Engineer: This site on MabA, a bacterial 3-oxoacyl-[acyl-carrier-protein] reductase, mixes greasy helical surfaces with polar, charged loops, and a 64-residue minibinder has to suit both.

The target is: MRLHGKRALITGGTSGIGRAVVEAFVAEGAVVTFCGRSVERGNALAANGNGNVRFVEADVTVPSDVDRLIETVLTDGPIDCLVNNAAAAETSPLHEMTPELLDTCMWSVFGSVVLMTKAVATTMRSTGGGSIVNIGSTAGRRANSSPPIYSSLKAAVSHLSRCLALELSGDRIRVNTISPGAIVTPIFQETFGLNALPGEQAMALIAEALASINPSGRCGTPTDIAKAVVFLASDDSTYITGQDLVVDGGLTAGNTPVGRAEEQRRVAEVIAKGVSDG

The starting binder is: MTEEEREARRVADVLIRRLRKIVAEQIANGDPNAYTEEELEEAIEKIRRNPSLIEMGSASSSDN

Predicted complex (target, then binder):
Amino acid sequence: MRLHGKRALITGGTSGIGRAVVEAFVAEGAVVTFCGRSVERGNALAANGNGNVRFVEADVTVPSDVDRLIETVLTDGPIDCLVNNAAAAETSPLHEMTPELLDTCMWSVFGSVVLMTKAVATTMRSTGGGSIVNIGSTAGRRANSSPPIYSSLKAAVSHLSRCLALELSGDRIRVNTISPGAIVTPIFQETFGLNALPGEQAMALIAEALASINPSGRCGTPTDIAKAVVFLASDDSTYITGQDLVVDGGLTAGNTPVGRAEEQRRVAEVIAKGVSDG
Amino acid sequence: MTEEEREARRVADVLIRRLRKIVAEQIANGDPNAYTEEELEEAIEKIRRNPSLIEMGSASSSDN
């Protein structure tokens, strides 16, 4: 059990990657508190946890909710690991961005990480250190693959990890980012307009579609990400801080074989047309 | 068009092709919950409009 005796706090733990992290941490012997806004899903996951999992309803963009969440968690002991996973989807192109929407996105994707990290780092310093894992995205590592404000804020999360890894190093606090690639989660059912399908059928369809672009030949799963989070939370990674670990099946490693083949075909078609016209 | 735009287009093409097949099977089987033609067109338009979302699997509207 790689996390035996560790006490973890996970934001956004009611679905997708966050839920998989909760489940993986419990399976590795951690005592887990997770938060989110879905009381129904939160209570359901906590009921299956054999007393080692606690759900706290909280909006991590609201400072008073963060304060209350931290007070609640600390009644049971120190926090050894924080996973900043909560983030709202934001899909607006630049021309549709308003100051109000921008403010919401900044707090949801970036500000919540700052608020949670500030609160938890204070307690970690007094208890001998810990590990903070921020969930980024490959959207923050390459341009034009996701909406620009969301992508920019995910890049900021990765850079924040670098900055805080250095600032907090004297407190024996490690700060790292995991940047997932294309991972099948429930968010895609809504965003692709597939809500009329049964959920299991929709997830299988989405996984097939996302697999079509992955060099690995399959879509990533929340479990693929959760395993990497376990590693960075564990004592196997004590010399790792300030890093961004990309978990994407090779999607962003360079030109994909499919993409390169399409580019080569396009060049050949242009040359053939130029020769025939010339 | 960038490589990322081509990726999104490939994903959309797979989704649309597979969705049309699923709906055709629903209709053939007399499924009372089959997509209407309007619902199918709306879903296809939504897929085409949102091609740049592939890397947003870490986001959630229900957890925040």

Analyst: All structures and changes in binding here are computed, not measured. Each variant is compared with the reference, the best design so far.

Engineer: What do the binder changes E3R, E55Q and N64H do?

Analyst: Together they are predicted to be harmless, and the reference stays. Gln55 gives up a salt bridge to the target's Arg142, while Arg3 hydrogen-bonds to the target's backbone and His64 meets its Thr61, Ala88 and Ser108. These effects may cancel.

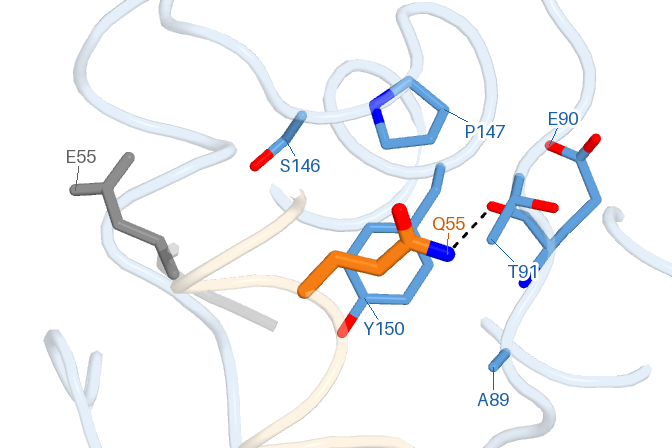
E55Q near target Ser146, Pro147 and Tyr150, with the old binder overlaid on the new pose: old side chain gray, new orange, target residues blue. Each close-up shows one of several predicted models, with close polar atoms joined by dashes; the discussion ignores those that don't recur across predictions.

Engineer: And S52H with I54V?

Analyst: The pair outperforms in silico and becomes the reference. In the binder's loop, His52 settles against the target's Ser145, which serine only grazed. Val54 keeps target Leu210 and Ile213 but leaves Ala182. Either change could be responsible.

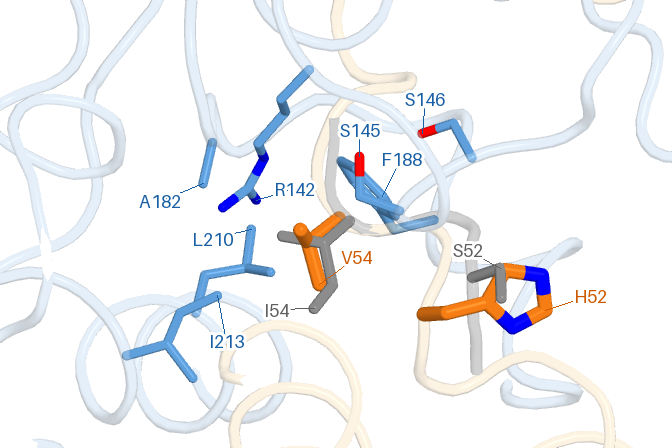
I54V and S52H near target Ser145, Leu210 and Ile213.

Engineer: How about E7P, N50V and V54M?

Analyst: A predicted loss. Pro7 removes a salt bridge to target Arg142 and probably strains the binder's first helix. Met54 loses target Leu210, and Val50 remains as peripheral as the asparagine.

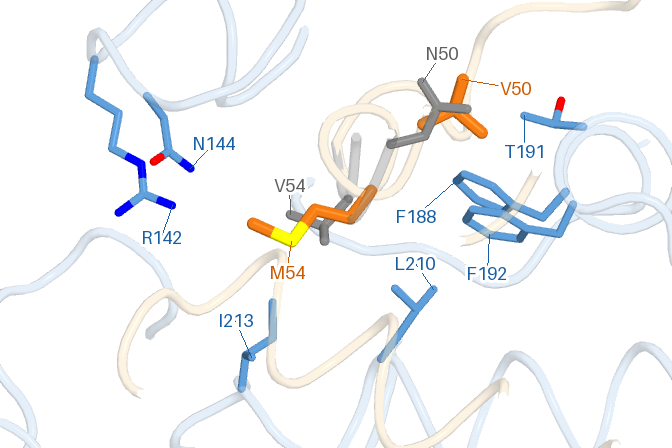
V54M and N50V near target Thr191, Phe192, Leu210 and Ile213.

Engineer: What about I47F, E55Y and N64S?

Analyst: That variant underperforms badly in silico. Tyr55 trades glutamate's salt bridge and hydrogen bonds for contact with target Ile213 and Leu251, plausibly a poor exchange in a polar pocket. Phe47 still meets target Phe192, and Ser64 touches target Gly12.

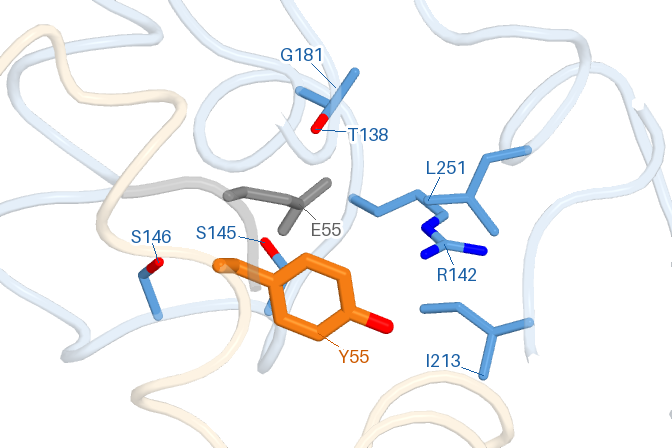
E55Y near target Thr138, Arg142, Ile213 and Leu251.

Engineer: Suppose we combine E3R, S58G and N64W.

Analyst: This is predicted to be helpful, and all three carry forward. Where asparagine hardly reached the target, Trp64 spreads its ring across target Arg37, Thr61, Ala87 and Ala88 and hydrogen-bonds to Asp59. Arg3 bonds to the backbone of target Leu251 and Gly254, while Gly58 gives up a hydrogen bond to target Tyr150. Tryptophan is a plausible contributor, but it is not isolated.

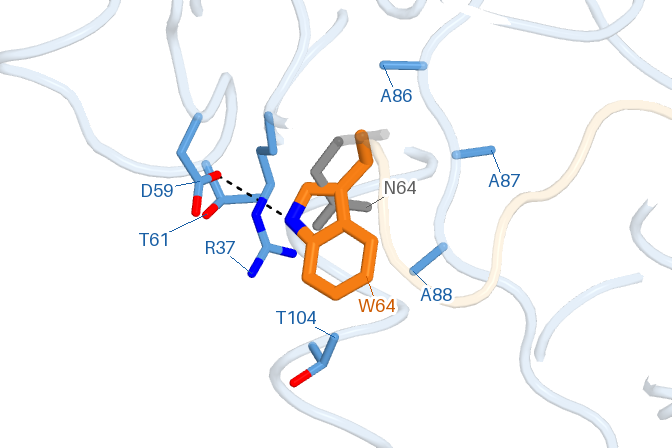
N64W near target Arg37, Asp59, Thr61 and Ala88.

Engineer: What follows from T2A, E7F and D63P?

Analyst: They are predicted to be harmful. The binder's Asp63 had a salt bridge to target Arg41 and hydrogen bonds to Thr14, Arg37 and Ser38, all lost with proline. Phe7 cannot pair with target Arg142 either, so lost polar contacts are a likely cause. Position 2 had little contact to lose.

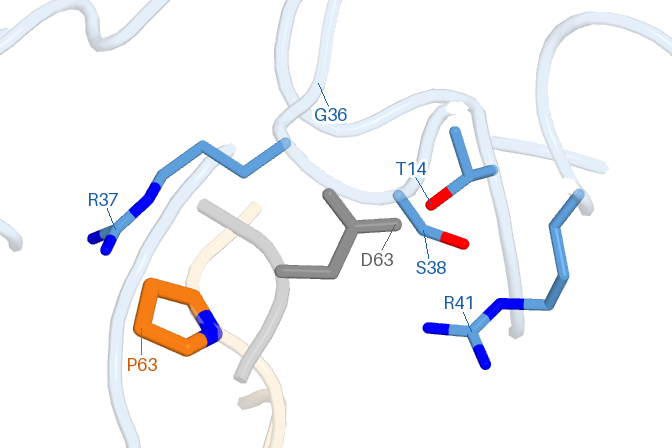
D63P near target Thr14, Arg37, Ser38 and Arg41.

Engineer: And Y35N with S60V?

Analyst: A large predicted loss. Asn35 largely vacates target Ala196 and Leu197, which tyrosine covered. Val60 adds nonpolar contacts but loses backbone hydrogen bonds to target Ala87 and Ala89, perhaps because its branched side chain shifts the loop.

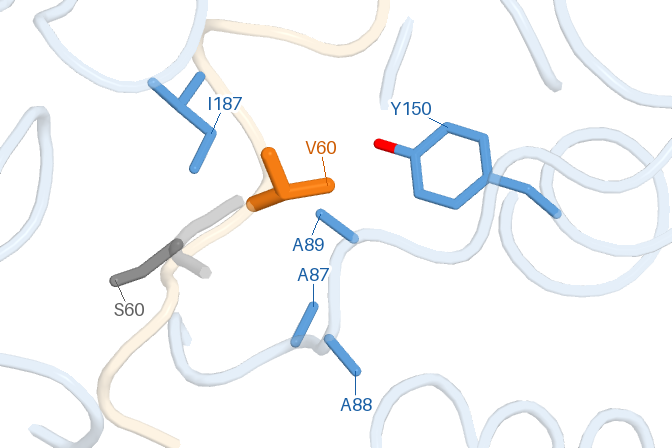
S60V near target Ala87, Ala89 and Tyr150, with the old binder overlaid on the new pose.

Engineer: How do E4D, V14I and L15E fare?

Analyst: They underperform severely in silico, and the binder cannot be placed reliably. In the reference, Glu4 pairs with target Arg142, Val14 touches target Glu208 and Ala209, and Leu15 lies against target Phe192, Leu205 and Ala209. New contacts cannot be read.

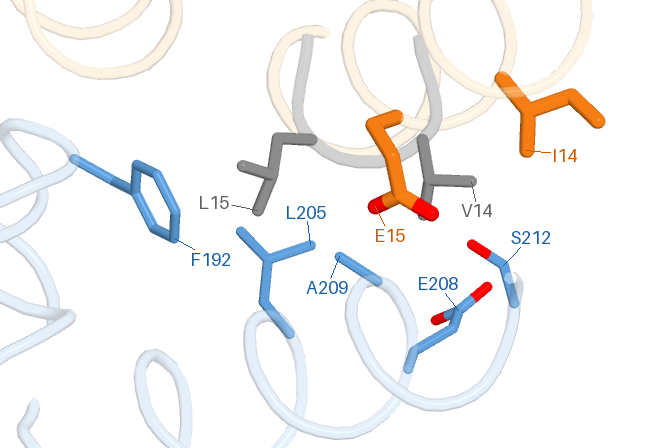
L15E and V14I overlaid on the earlier design's pose, near target Phe192, Leu205 and Ala209.

Engineer: What about just E4D and L15E?

Analyst: Again the predicted loss is large and the placement unreliable, so V14I is not needed for the damage. Burying a carboxylate in that greasy patch would be costly, though the shorter Asp4 might also miss target Arg142.

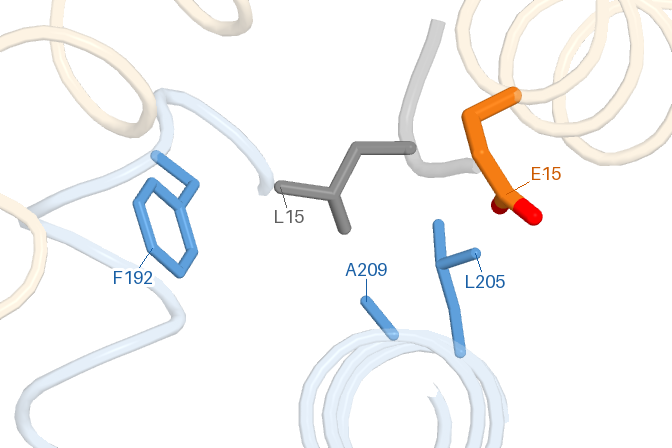
L15E overlaid on the earlier design's pose, near target Phe192, Leu205 and Ala209.

Engineer: And E4Q with L15A?

Analyst: The prediction is essentially unchanged, so the reference stays. Gln4 swaps the salt bridge for a hydrogen bond to the backbone of target Ala143. Ala15 mostly withdraws from the patch, while binder Val11 picks up target Phe192. Both original contacts seem dispensable, which suggests that charge at 15 caused the earlier losses.

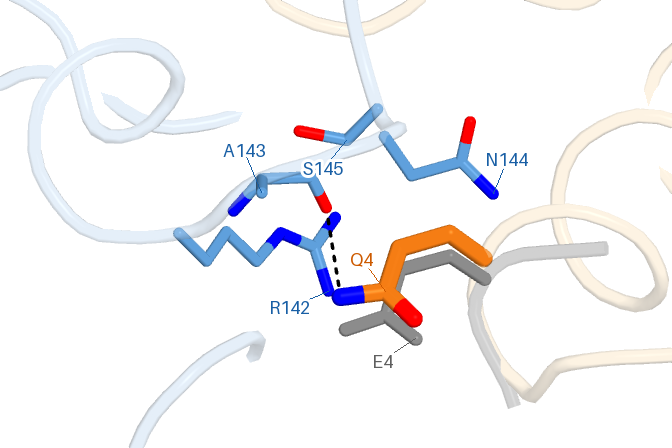
E4Q near target Arg142, Ala143, Asn144 and Ser145.

Engineer: What do E39M and P51A do?

Analyst: They bring a predicted gain and form the new reference. Direct contacts do not explain it: Met39 only brushes target Ala196, and Ala51, like proline, only skims target Phe192. Replacing proline may relax the second helix's end, as binder Val54 gains a backbone hydrogen bond with target Ser145.

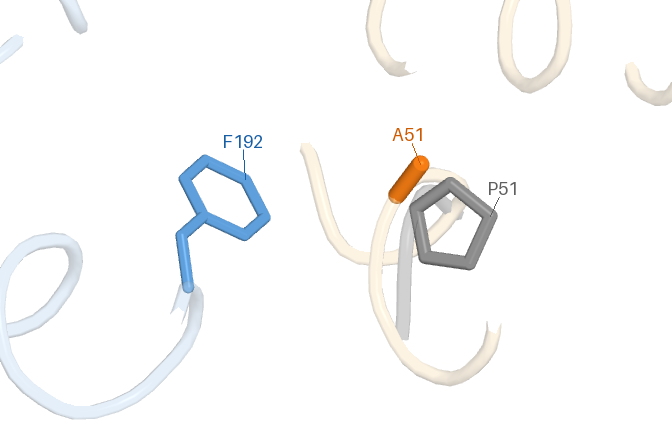
P51A near target Phe192.

Engineer: How about Y35I and A51L?

Analyst: The pair is predicted to be very harmful. Ile35 still touches target Ala196 and Leu197, and Leu51 remains marginal, so local contacts say little. Elsewhere, binder Glu4 loses target Arg142 and binder Leu19 loses target Leu197, hinting at a shifted first helix.

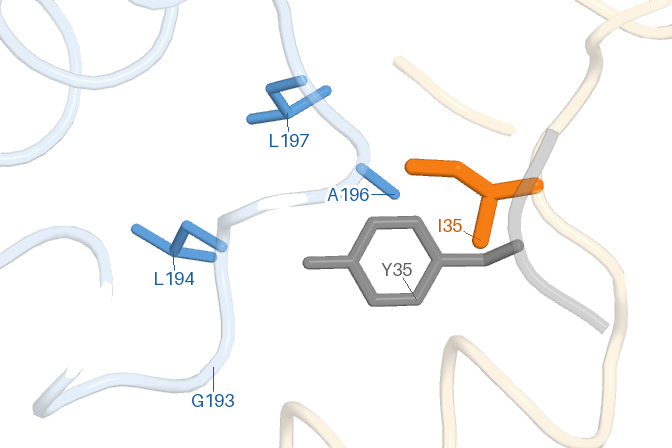
Y35I near target Ala196 and Leu197.

Engineer: And R10L with L15F?

Analyst: This variant underperforms in silico. Leu10 keeps target Ile213 but loses Ser212. Phe15 adds target Leu194 and Ile206, yet binder Leu19 comes away from target Leu197. The ring may crowd the interface, though either change could be the cause.

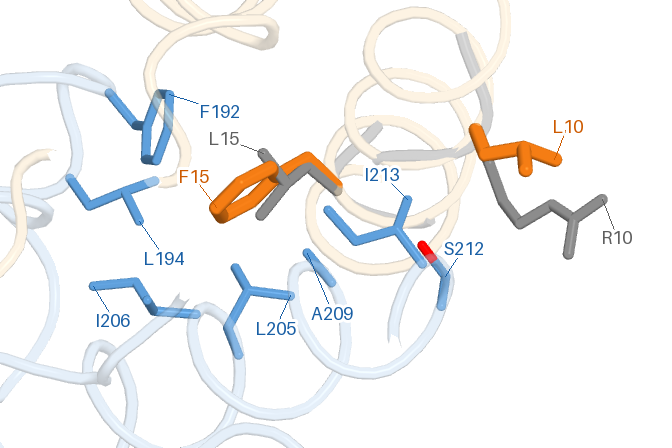
L15F and R10L near target Phe192, Leu194, Ile206 and Ile213.

Engineer: What happens with K46P and E55Y?

Analyst: The result is a large predicted loss. Pro46 drops lysine's hydrogen bond to the backbone of target Glu190 and may kink the second helix. Tyr55 hydrogen-bonds to target Arg142 but cannot replace the salt bridge.

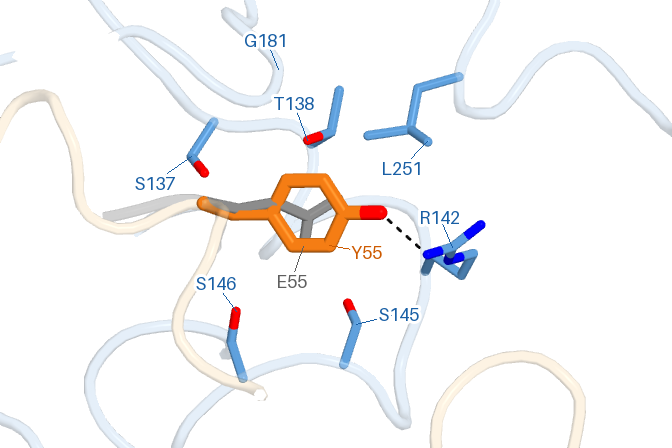
E55Y near target Ser137, Thr138, Arg142 and Leu251.

Engineer: What about E55F and G57F?

Analyst: They are predicted to be harmful. Phe55 loses glutamate's side-chain polar contacts. Phe57 reaches target Ile187, Phe188 and Thr191 but loses glycine's backbone hydrogen bond to target Thr185. Since the variant with Gln55 held level, ring bulk at 55 may matter beyond the missing charge.

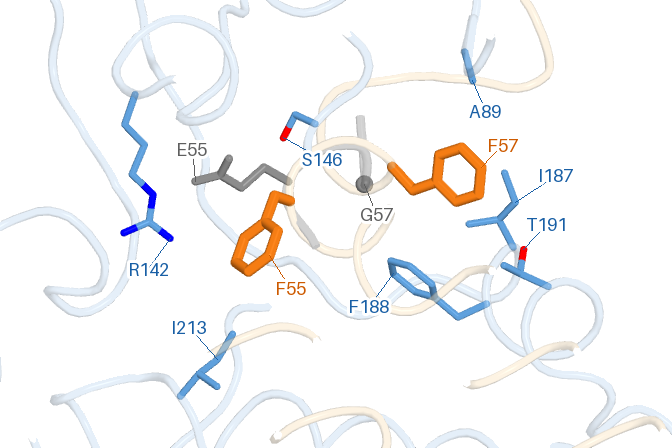
E55F and G57F near target Arg142, Ile187, Phe188 and Ile213.

Engineer: And G57W with W64Y?

Analyst: That pair underperforms in silico. Tyr64 touches the same target residues as tryptophan, while Trp57, like Phe57, sacrifices the bond to target Thr185. This points toward position 57, without clearing the smaller ring at 64.

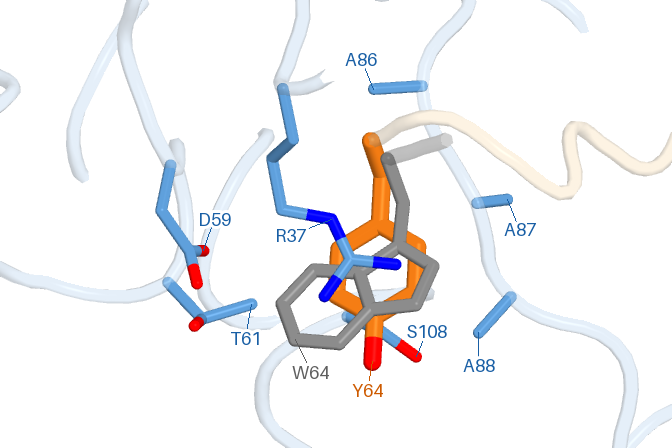
W64Y near target Arg37, Thr61, Ala88 and Ser108.

Engineer: How do I47A and A51E compare?

Analyst: They give a predicted loss. Ala47 gives up most of isoleucine's contact with target Phe192, and Glu51 puts a charge near that ring without gaining a partner. Either could hurt.

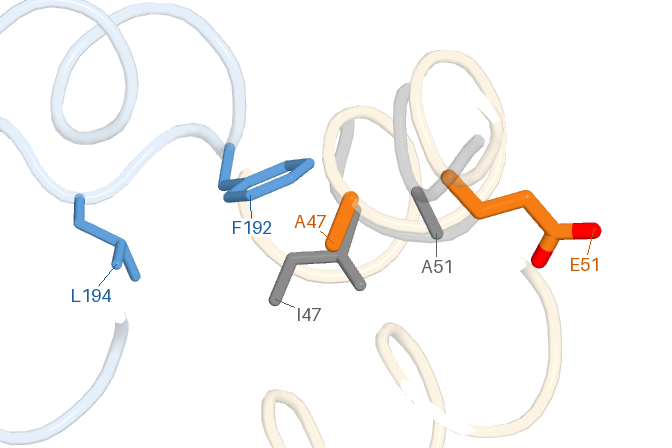
I47A and A51E near target Phe192 and Leu194.

Engineer: Which design is best overall?

Analyst: The reference carrying E3R, E39M, P51A, S52H, I54V, S58G and N64W. It far outperforms the start in silico, with a confidently modelled interface.

Its sequence is: MTREEREARRVADVLIRRLRKIVAEQIANGDPNAYTEEMLEEAIEKIRRNAHLVEMGGASSSDW

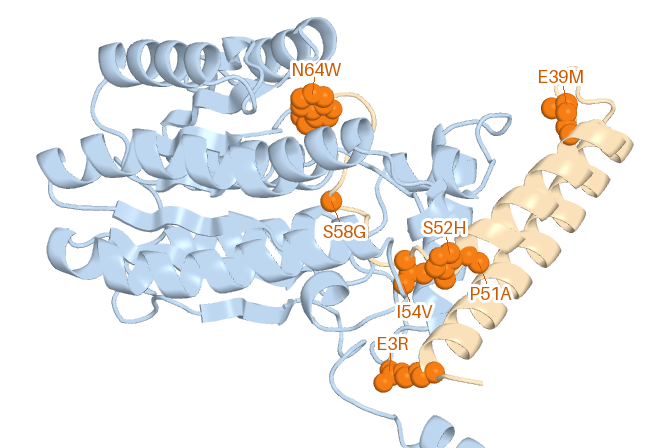
The final complex, with the target pale blue, the binder pale orange and side chains that differ from the start as orange spheres.

Engineer: So what does this target want?

Analyst: The predictions favor moderate nonpolar side chains at binder positions 11, 15, 47 and 54, facing target Phe192, Leu205, Ala209, Leu210 and Ile213, with Tyr35 over target Ala196 and Leu197. They favor binder Glu7 and Glu55 beside target Arg142, and binder Asp63 beside target Arg41. The binder's loop fares best with Gly57 and Ser60 making backbone hydrogen bonds, and a broad ring at 64.

They disfavor charge at 15, rings at 55 or 57, and prolines at 7, 46 or 63. Because every variant combines changes, these preferences remain inferences.